Designing a helical minibinder against a Flavobacteriaceae lipocalin-like protein

The site on this lipocalin-like protein from Flavobacteriaceae poses a mixed chemical problem. Its strands expose aliphatic and aromatic side chains, while the surrounding loops are rich in carboxylates. A binder has to cover the nonpolar surface without leaving those acidic groups stripped of water and short of partners.

Target sequence: MKILGLNFFLGLTMAMAIQSCDNDDDGKGQENDITGQWHLYQRFDGDGIDPVDNGKTLTFTEENNFIDSFLPDCQGTFSMDNDTITIDMPCKDEPIQYVFSFEEMNLILVELPSTCDEGCYDIYKKK

Starting binder, a helical design of 78 residues: QNNQQQEQQRRMGRLRPLRIMIRTIQRLAKQNNAQSMRLLRQIMQMLQRMYRRARDPEVRRQILRAMRMIERALRRMQ

Modelled complex:
Amino acid sequence: MKILGLNFFLGLTMAMAIQSCDNDDDGKGQENDITGQWHLYQRFDGDGIDPVDNGKTLTFTEENNFIDSFLPDCQGTFSMDNDTITIDMPCKDEPIQYVFSFEEMNLILVELPSTCDEGCYDIYKKK
Amino acid sequence: QNNQQQEQQRRMGRLRPLRIMIRTIQRLAKQNNAQSMRLLRQIMQMLQRMYRRARDPEVRRQILRAMRMIERALRRMQ
Repeated sequence: MKILGLNFFLGLTMAMAIQSCDNDDDGKGQENDITGQWHLYQRFDGDGIDPVDNGKTLTFTEENNFIDSFLPDCQGTFSMDNDTITIDMPCKDEPIQYVFSFEEMNLILVELPSTCDEGCYDIYKKK
Repeated sequence: QNNQQQEQQRRMGRLRPLRIMIRTIQRLAKQNNAQSMRLLRQIMQMLQRMYRRARDPEVRRQILRAMRMIERALRRMQ
């Protein structure tokens, strides 16, 4: 049984790592972490997955700032909820929304509303 | 490359976003707020467009599954 009343001093931080692998905080806190830089390198266009040459980089900061390398003068903010990302950019009239997934260390972004009728999506790798 | 291999790659590529959307629908359905309902309706519109273009039986079946999940969720959320 997890002891909820053990929210004190060293025990408080230690409770997150009671299992045999005590370093899970470092790994698991980063496992589905969007923070960092993501390079667009593949795109599914409805028929197949093709490489993207000179793809953009998306940056998500720990302060919830968002940077699109193709829009350097339009730094925005982001929020995440229920496998969706909402991005507010000052140069856009409406927020951008994605559903997303982490797959094999890649970030898959599917824009809402879709940019194509076949369900196109972008595949990013961590820089 | 034969037509069978190209069709398999196309099917797998179209099923991936459906898998992601189904998982998202399941999580949104557990909430009862205006934001979750708006997102579910946006996903429904995307699924409707995809269904009009889909020819593969398995892809069509998964789109219909996702659309039914949204319909049930929205009925519960009013």

All structures and binding outcomes here come from computation, not from experiment. Each round applies several substitutions to the incumbent, the best design so far.

At the start, the binder's first helix lays Pro17 on target Tyr121 and Ile20 on target Val99, Ser101 and Ile108. Its second helix puts Ile43, Met46 and Met50 along the target stretch from Val110 to Gly119. Arginines on both helices pair with the target's acidic residues.

1. G13N, R23L and I43D together are predicted to be severely damaging. In the incumbent, the Gly13 backbone hydrogen-bonds to target Tyr121, Arg23 hydrogen-bonds to target Ser101, and Ile43 rests against target Leu112. The variant cannot be placed reliably, so its contacts are unknown. A carboxylate facing a leucine on an already acidic surface is one plausible cost.

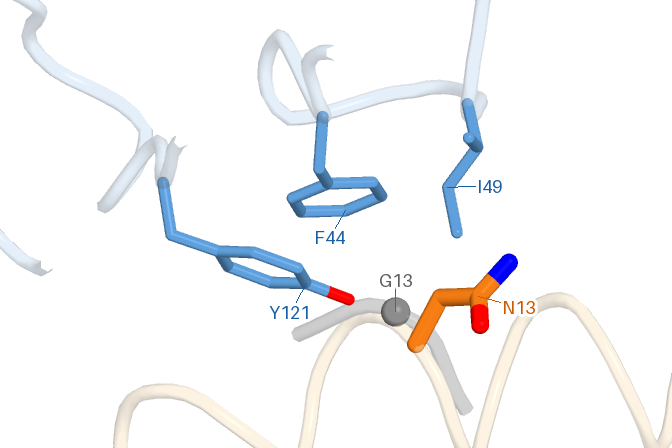
G13N is shown near target Phe44, Ile49 and Tyr121, with the old residue in gray, the new one in orange and the target's residues in blue. Dashes in these pictures mark polar contacts in a single prediction; the text goes by what most predictions agree on, which may be fewer bonds.

2. The combination of R10M, R14M and L28I underperforms in silico. It removes the Arg10 salt bridge to target Asp47, along with an Arg14 side chain that lies on target Phe44 and hydrogen-bonds to the target Gly46 backbone. Binder Leu28 only grazes target Asn82. No dependable complex emerges, though the loss of positive charge may contribute.

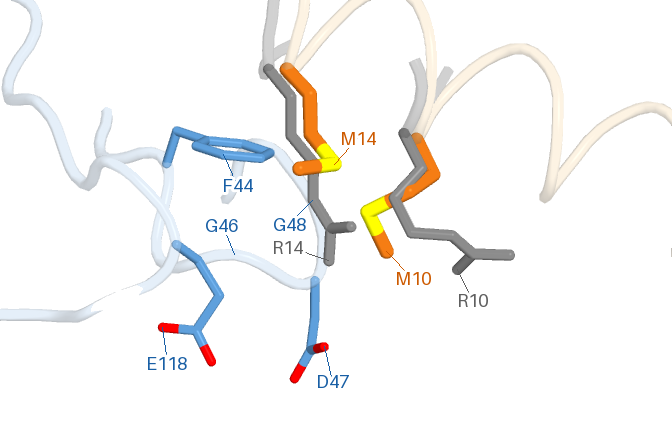
R10M and R14M are shown with target Phe44, Gly46 and Asp47.

3. G13A with R53K is predicted to boost binding greatly, and this design becomes the incumbent. Binder Ala13 keeps the backbone hydrogen bond to target Tyr121 and adds packing against target Phe44 and Ile49. Binder Lys53 still touches target Asp117 but lacks the arginine's salt bridges to Asp117 and Glu118. Elsewhere, binder Arg16 settles against target Glu103 and Ile108, and binder Arg10 loses its salt bridge. Alanine seems the likelier contributor, since its methyl group covers nonpolar surface and favors a helix, but the round does not separate the substitutions.

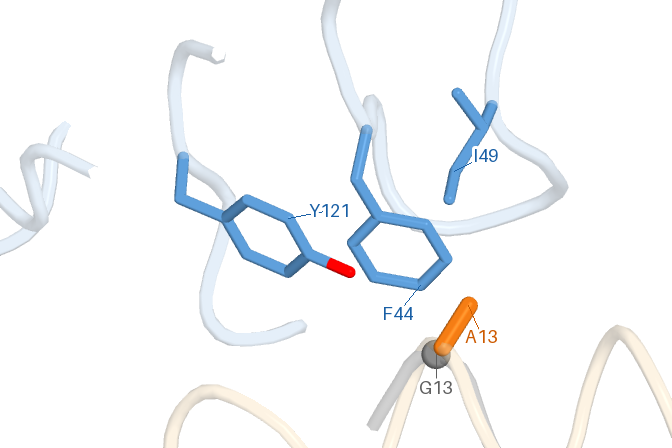
G13A is shown beside target Phe44, Ile49 and Tyr121.

4. R10Y, P17V and M46I are computed to be highly unfavorable. Binder Arg10 has only marginal contact with target Asp47 at this stage, whereas Pro17 sits on target Tyr121 and Met46 on target Ser114. There is no trustworthy model of the new interface. Valine and isoleucine both branch close to the backbone, which might fit these positions poorly.

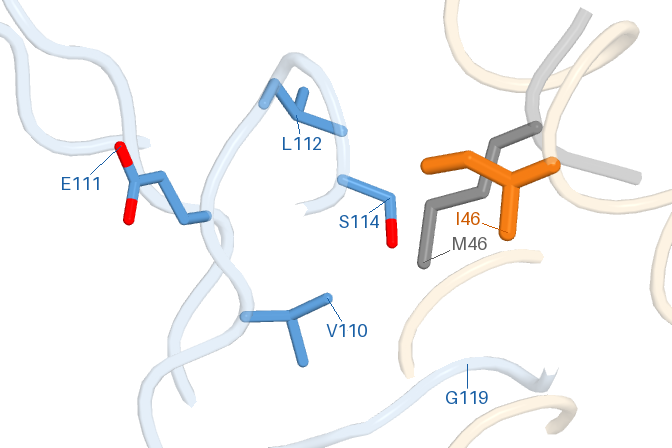
M46I is shown with target Val110, Leu112 and Ser114.

5. With A13G, I20L and R49F, predicted binding diminishes sharply. The binder gives up the methyl group facing target Phe44 and Ile49, reshapes the side chain lying on target Val99, Ser101 and Ile108, and loses the Arg49 salt bridge to target Asp117. Any of these could matter, and the variant's placement is too uncertain to choose among them.

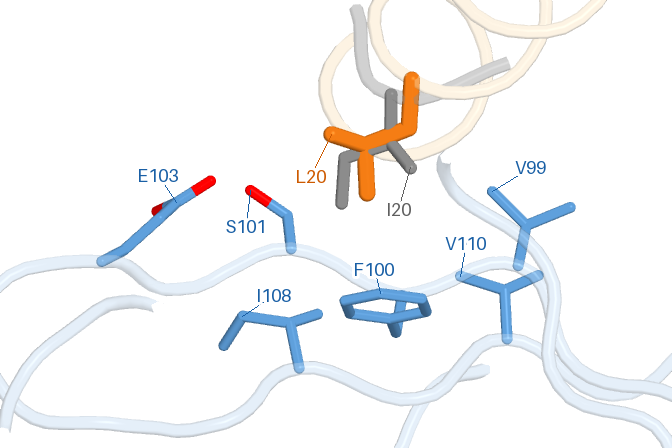
I20L is shown among target Val99, Ser101 and Ile108.

6. The set I20T, Q31W and R49F underperforms by a wide margin in silico. Threonine brings a hydroxyl to a position that faces target Val99 and Ile108, and phenylalanine cannot form an ion pair with target Asp117. Tryptophan adds bulk where binder Gln31 just brushes target Asp81 and Asn82. Without a credible bound structure, these remain possible causes only.

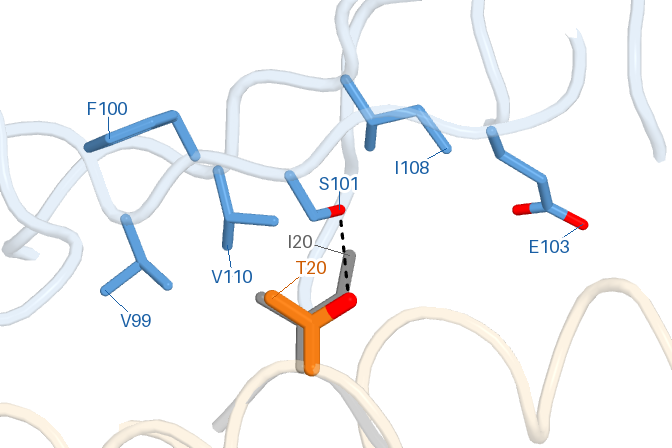
I20T is shown with target Val99, Ser101 and Ile108.

7. I20V, R23E and R49L are predicted to be very damaging. Valine shortens the side chain covering the target's strands, glutamate replaces the hydrogen-bond donor to target Ser101, and leucine removes the charge paired with target Asp117. The binding orientation is unresolved, but such a drop in positive charge probably suits this acidic site badly.

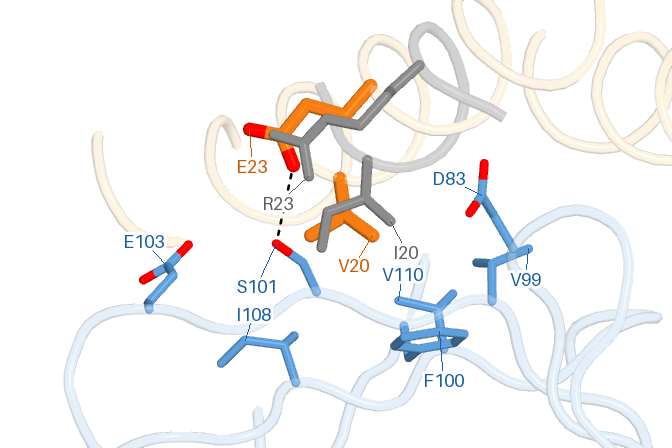
I20V and R23E are shown near target Asp83, Val99, Ser101 and Ile108.

8. The pair R14H and R49I is computed to be unfavorable. Binder His14 preserves both the contact with target Phe44 and the hydrogen bond to the target Gly46 backbone. The isoleucine at binder position 49 still touches target Asp117, but the salt bridge passes to binder Lys53. Since histidine retains the old interactions, losing Arg49 is the more likely cost.

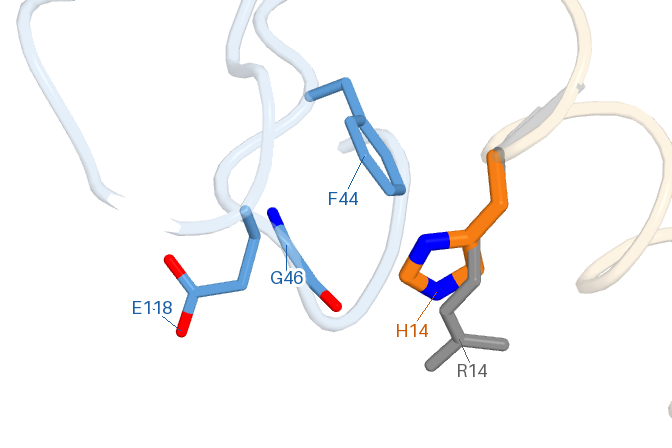
R14H is shown with target Phe44, Gly46 and Glu118, with the old binder laid onto the new pose.

9. A13Y, P17A and R49G are predicted to diminish binding substantially. Binder Tyr13 contacts the same residues as alanine, and Ala17 stays on target Tyr121, but Gly49 nearly loses touch with target Asp117. Binder Met21 reaches target Val99 and Val110 as Ile20 leaves Val99, and binder Arg10 regains its salt bridge. The missing ion pair at position 49 may outweigh those gains, although tyrosine's bulk could also play a part.

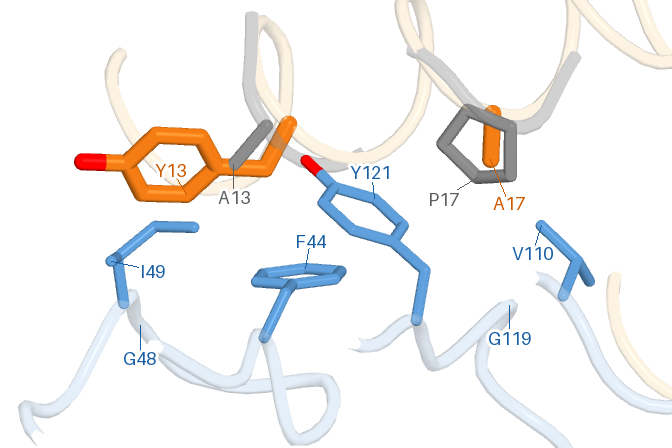
A13Y and P17A are shown with target Phe44, Ile49, Val110 and Tyr121.

10. Combining R14M, R16W and R49H is computed to be strongly unfavorable. All the replaced arginines have polar partners on the target: the Gly46 backbone for Arg14, Glu103 and Tyr121 for Arg16, and Asp117 for Arg49. The variant finds no convincing position on the target, perhaps because so much charge complementarity disappears at once.

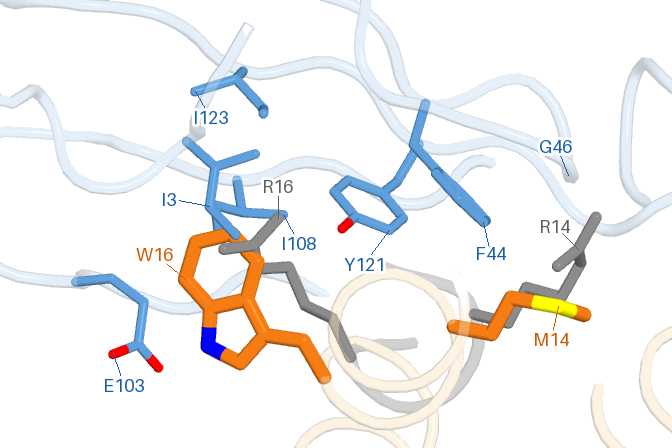
R16W and R14M are shown near target Phe44, Gly46, Glu103 and Tyr121.

11. R23F plus M50T underperforms heavily in silico. In the incumbent, Met50 lies against target Gly119 while its backbone hydrogen-bonds to that of target Asp117. Threonine is shorter and less suited to a helix, so it may disturb this close approach, and Phe23 cannot reproduce the hydrogen bond to target Ser101. The modelled complex is too uncertain to confirm either idea.

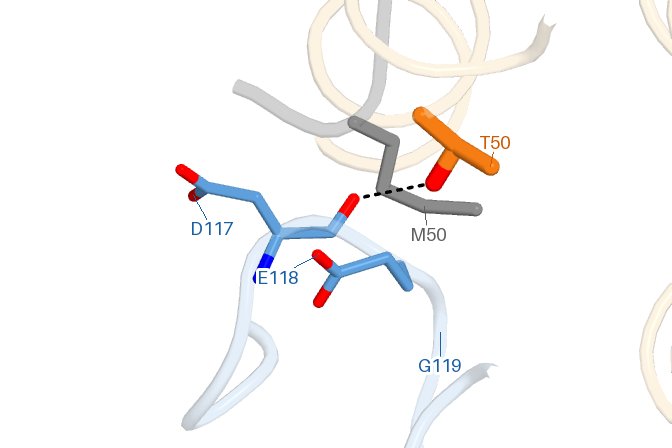
M50T is shown beside target Asp117, Glu118 and Gly119.

12. R16L, Q31E and M46I are predicted to be highly damaging. Binder Leu16 keeps the packing against target Glu103, Ile108 and Tyr121 but loses the salt bridge and hydrogen bond. Binder Glu31 puts a negative charge near target Asp81, where repulsion is likely. Binder Ile46 adds contact with target Leu112, and Arg27 gains a hydrogen bond to target Thr84, evidently without compensating.

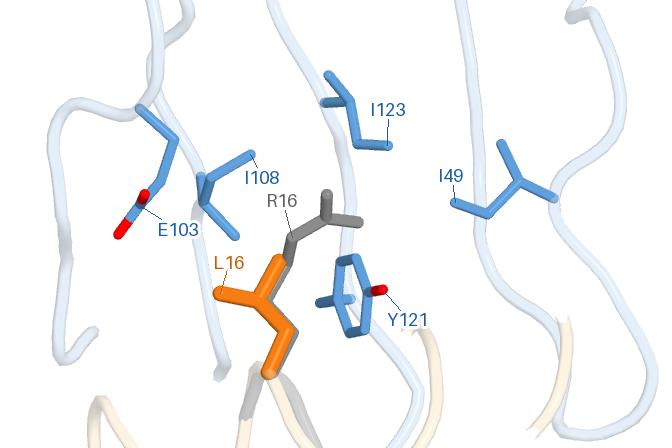
R16L is shown with target Glu103, Ile108 and Tyr121.

13. R16L and M46I, this time with R27G, are computed to be very unfavorable. Binder Leu16 and Ile46 behave as in round 12. Binder Gly27 trades the arginine's salt bridge to target Asp83 for a backbone hydrogen bond to target Asn82, and Gln31 gains one to target Asp81. Lost ion pairs and a more flexible helix are reasonable suspects, but neither this round nor the previous one isolates the substitutions they share.

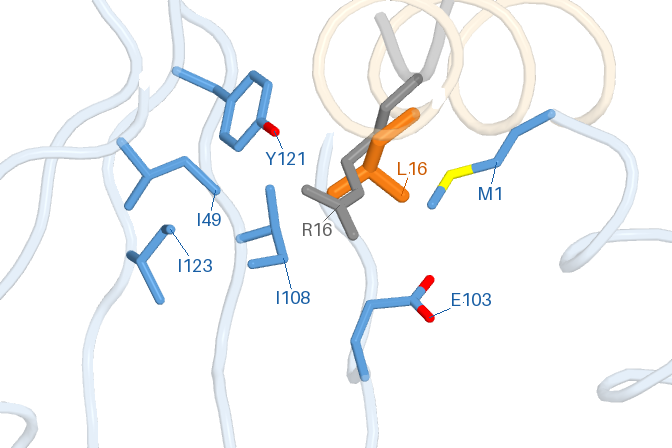
R16L is shown amid target Ile49, Glu103, Ile108 and Tyr121.

14. The design carrying R14S, P17L and K30A outperforms the incumbent in silico and replaces it. Binder Leu17 extends beyond target Tyr121 to Val110 and Gly119. Binder Met21 takes over target Val99 from Ile20 and also meets Val110, while Lys53 leans on target Glu118. Binder Ser14 gives up the hydrogen bond and most of the contact with target Phe44, and position 30 has no lasting target contact before or after. Broader nonpolar coverage by leucine is the most natural reading.

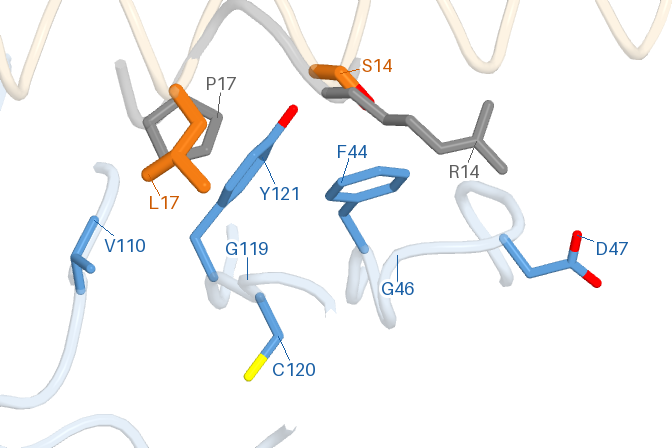
P17L and R14S are shown with target Phe44, Val110, Gly119 and Tyr121.

15. A13I, R16M and Q35V are predicted to diminish binding greatly. Binder Ile13 touches target Phe44, Ile49 and Tyr121 but loses the backbone hydrogen bond to Tyr121, possibly because its branching holds the helix away. Binder Met16 retains target Ile108 and Tyr121 as neighbors without arginine's polar bonds or its contact with Glu103. Binder Val35 loses glutamine's faint contact with target Gln97.

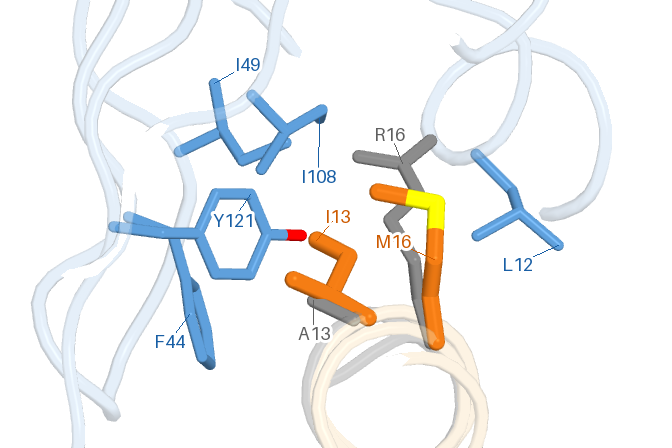
R16M and A13I are shown near target Phe44, Ile49, Ile108 and Tyr121, with the old binder superimposed on the new pose.

16. R16Q, Q42M and K53E together underperform badly in silico. Binder Gln16 keeps only the hydrogen bond to target Tyr121, losing both packing and salt bridge. Binder Met42 fits more closely against target Leu112 and Pro113, but Glu53 sets a carboxylate beside target Glu118, and Met50 loses contact with that residue. Charge repulsion and thinner packing at position 16 probably both contribute.

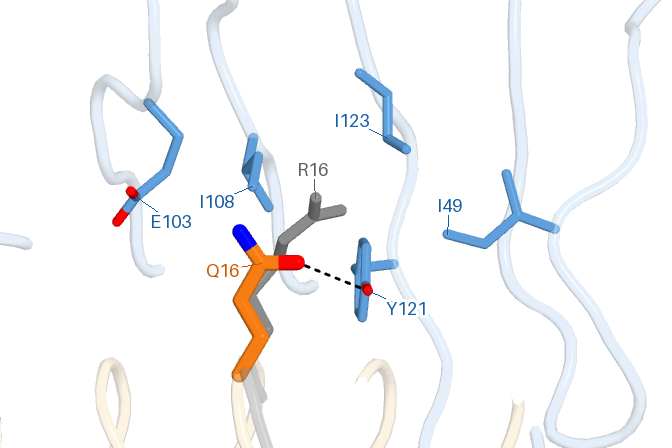
R16Q is shown with target Glu103, Ile108 and Tyr121.

17. R16L, T24A and Q35R are predicted to be advantageous, and all are carried forward. Where glutamine hardly reaches target Gln97, binder Arg35 forms a salt bridge with target Asp81 and hydrogen bonds to target Thr84, Thr86 and Gln97. Binder Leu39 also comes to rest on Gln97, and Ala24 maintains threonine's contact with target Val99. Binder Leu16 packs against target Glu103 and Ile108 without arginine's polar bonds. The new network around Arg35 probably drives the gain, and the result shows that Leu16, present in the losses of rounds 12 and 13, can belong to an improved design.

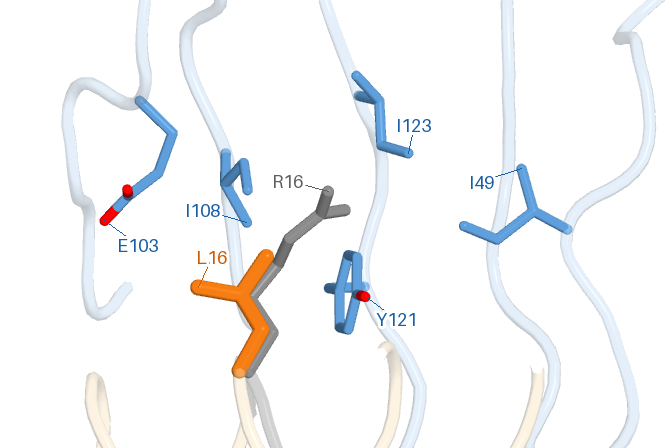
R16L is shown alongside target Glu103, Ile108 and Tyr121.

The round 17 design is the best overall and is computed to be far more favorable than the start, with a confidently modelled interface. It carries G13A and R53K from round 3, R14S, P17L and K30A from round 14, and R16L, T24A and Q35R from round 17.

Final sequence: QNNQQQEQQRRMASLLLLRIMIRAIQRLAAQNNARSMRLLRQIMQMLQRMYRKARDPEVRRQILRAMRMIERALRRMQ

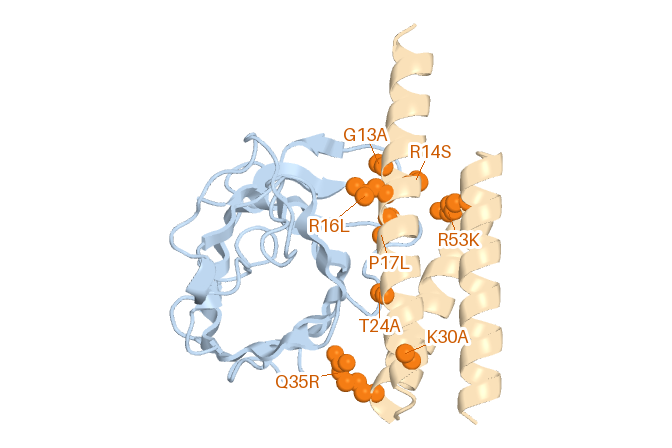
The whole final complex is shown with the target in pale blue, the binder in pale orange and the side chains that differ from the start as orange spheres.

For this target, the predictions favor a nonpolar face on the first helix, bordered by positive side chains. Because every round changes several residues, the preferences at single positions are inferences. Binder position 13 appears to suit alanine, which reaches target Phe44 and Ile49 while preserving the backbone hydrogen bond to Tyr121. Position 17 suits leucine, spanning target Val110, Gly119 and Tyr121. Binder Ile20, Met21 and Ala24 cover the neighboring strand surface, and position 16 can hold arginine or leucine, both of which pack against target Glu103 and Ile108. On the second helix, Ile43, Met46 and Met50 follow the target loop from Leu112 to Gly119.

Around that face, the models favor binder Arg35 at target Asp81 and its polar neighbors, Arg23 and Arg27 at target Asp83, Arg19 at target Glu103, Arg10 at target Asp47, and Arg49 and Lys53 at target Asp117 and Glu118. Every round that replaces binder Ile20, Arg23, Met46 or Arg49 loses ground, so these are sensible to keep, whereas the arginines at 14 and 16 can be traded away alongside other changes. The predictions argue against carboxylates facing the acidic loops or target Leu112, against bulky residues at binder position 13, and against shedding salt bridges without gaining substantial contact in return.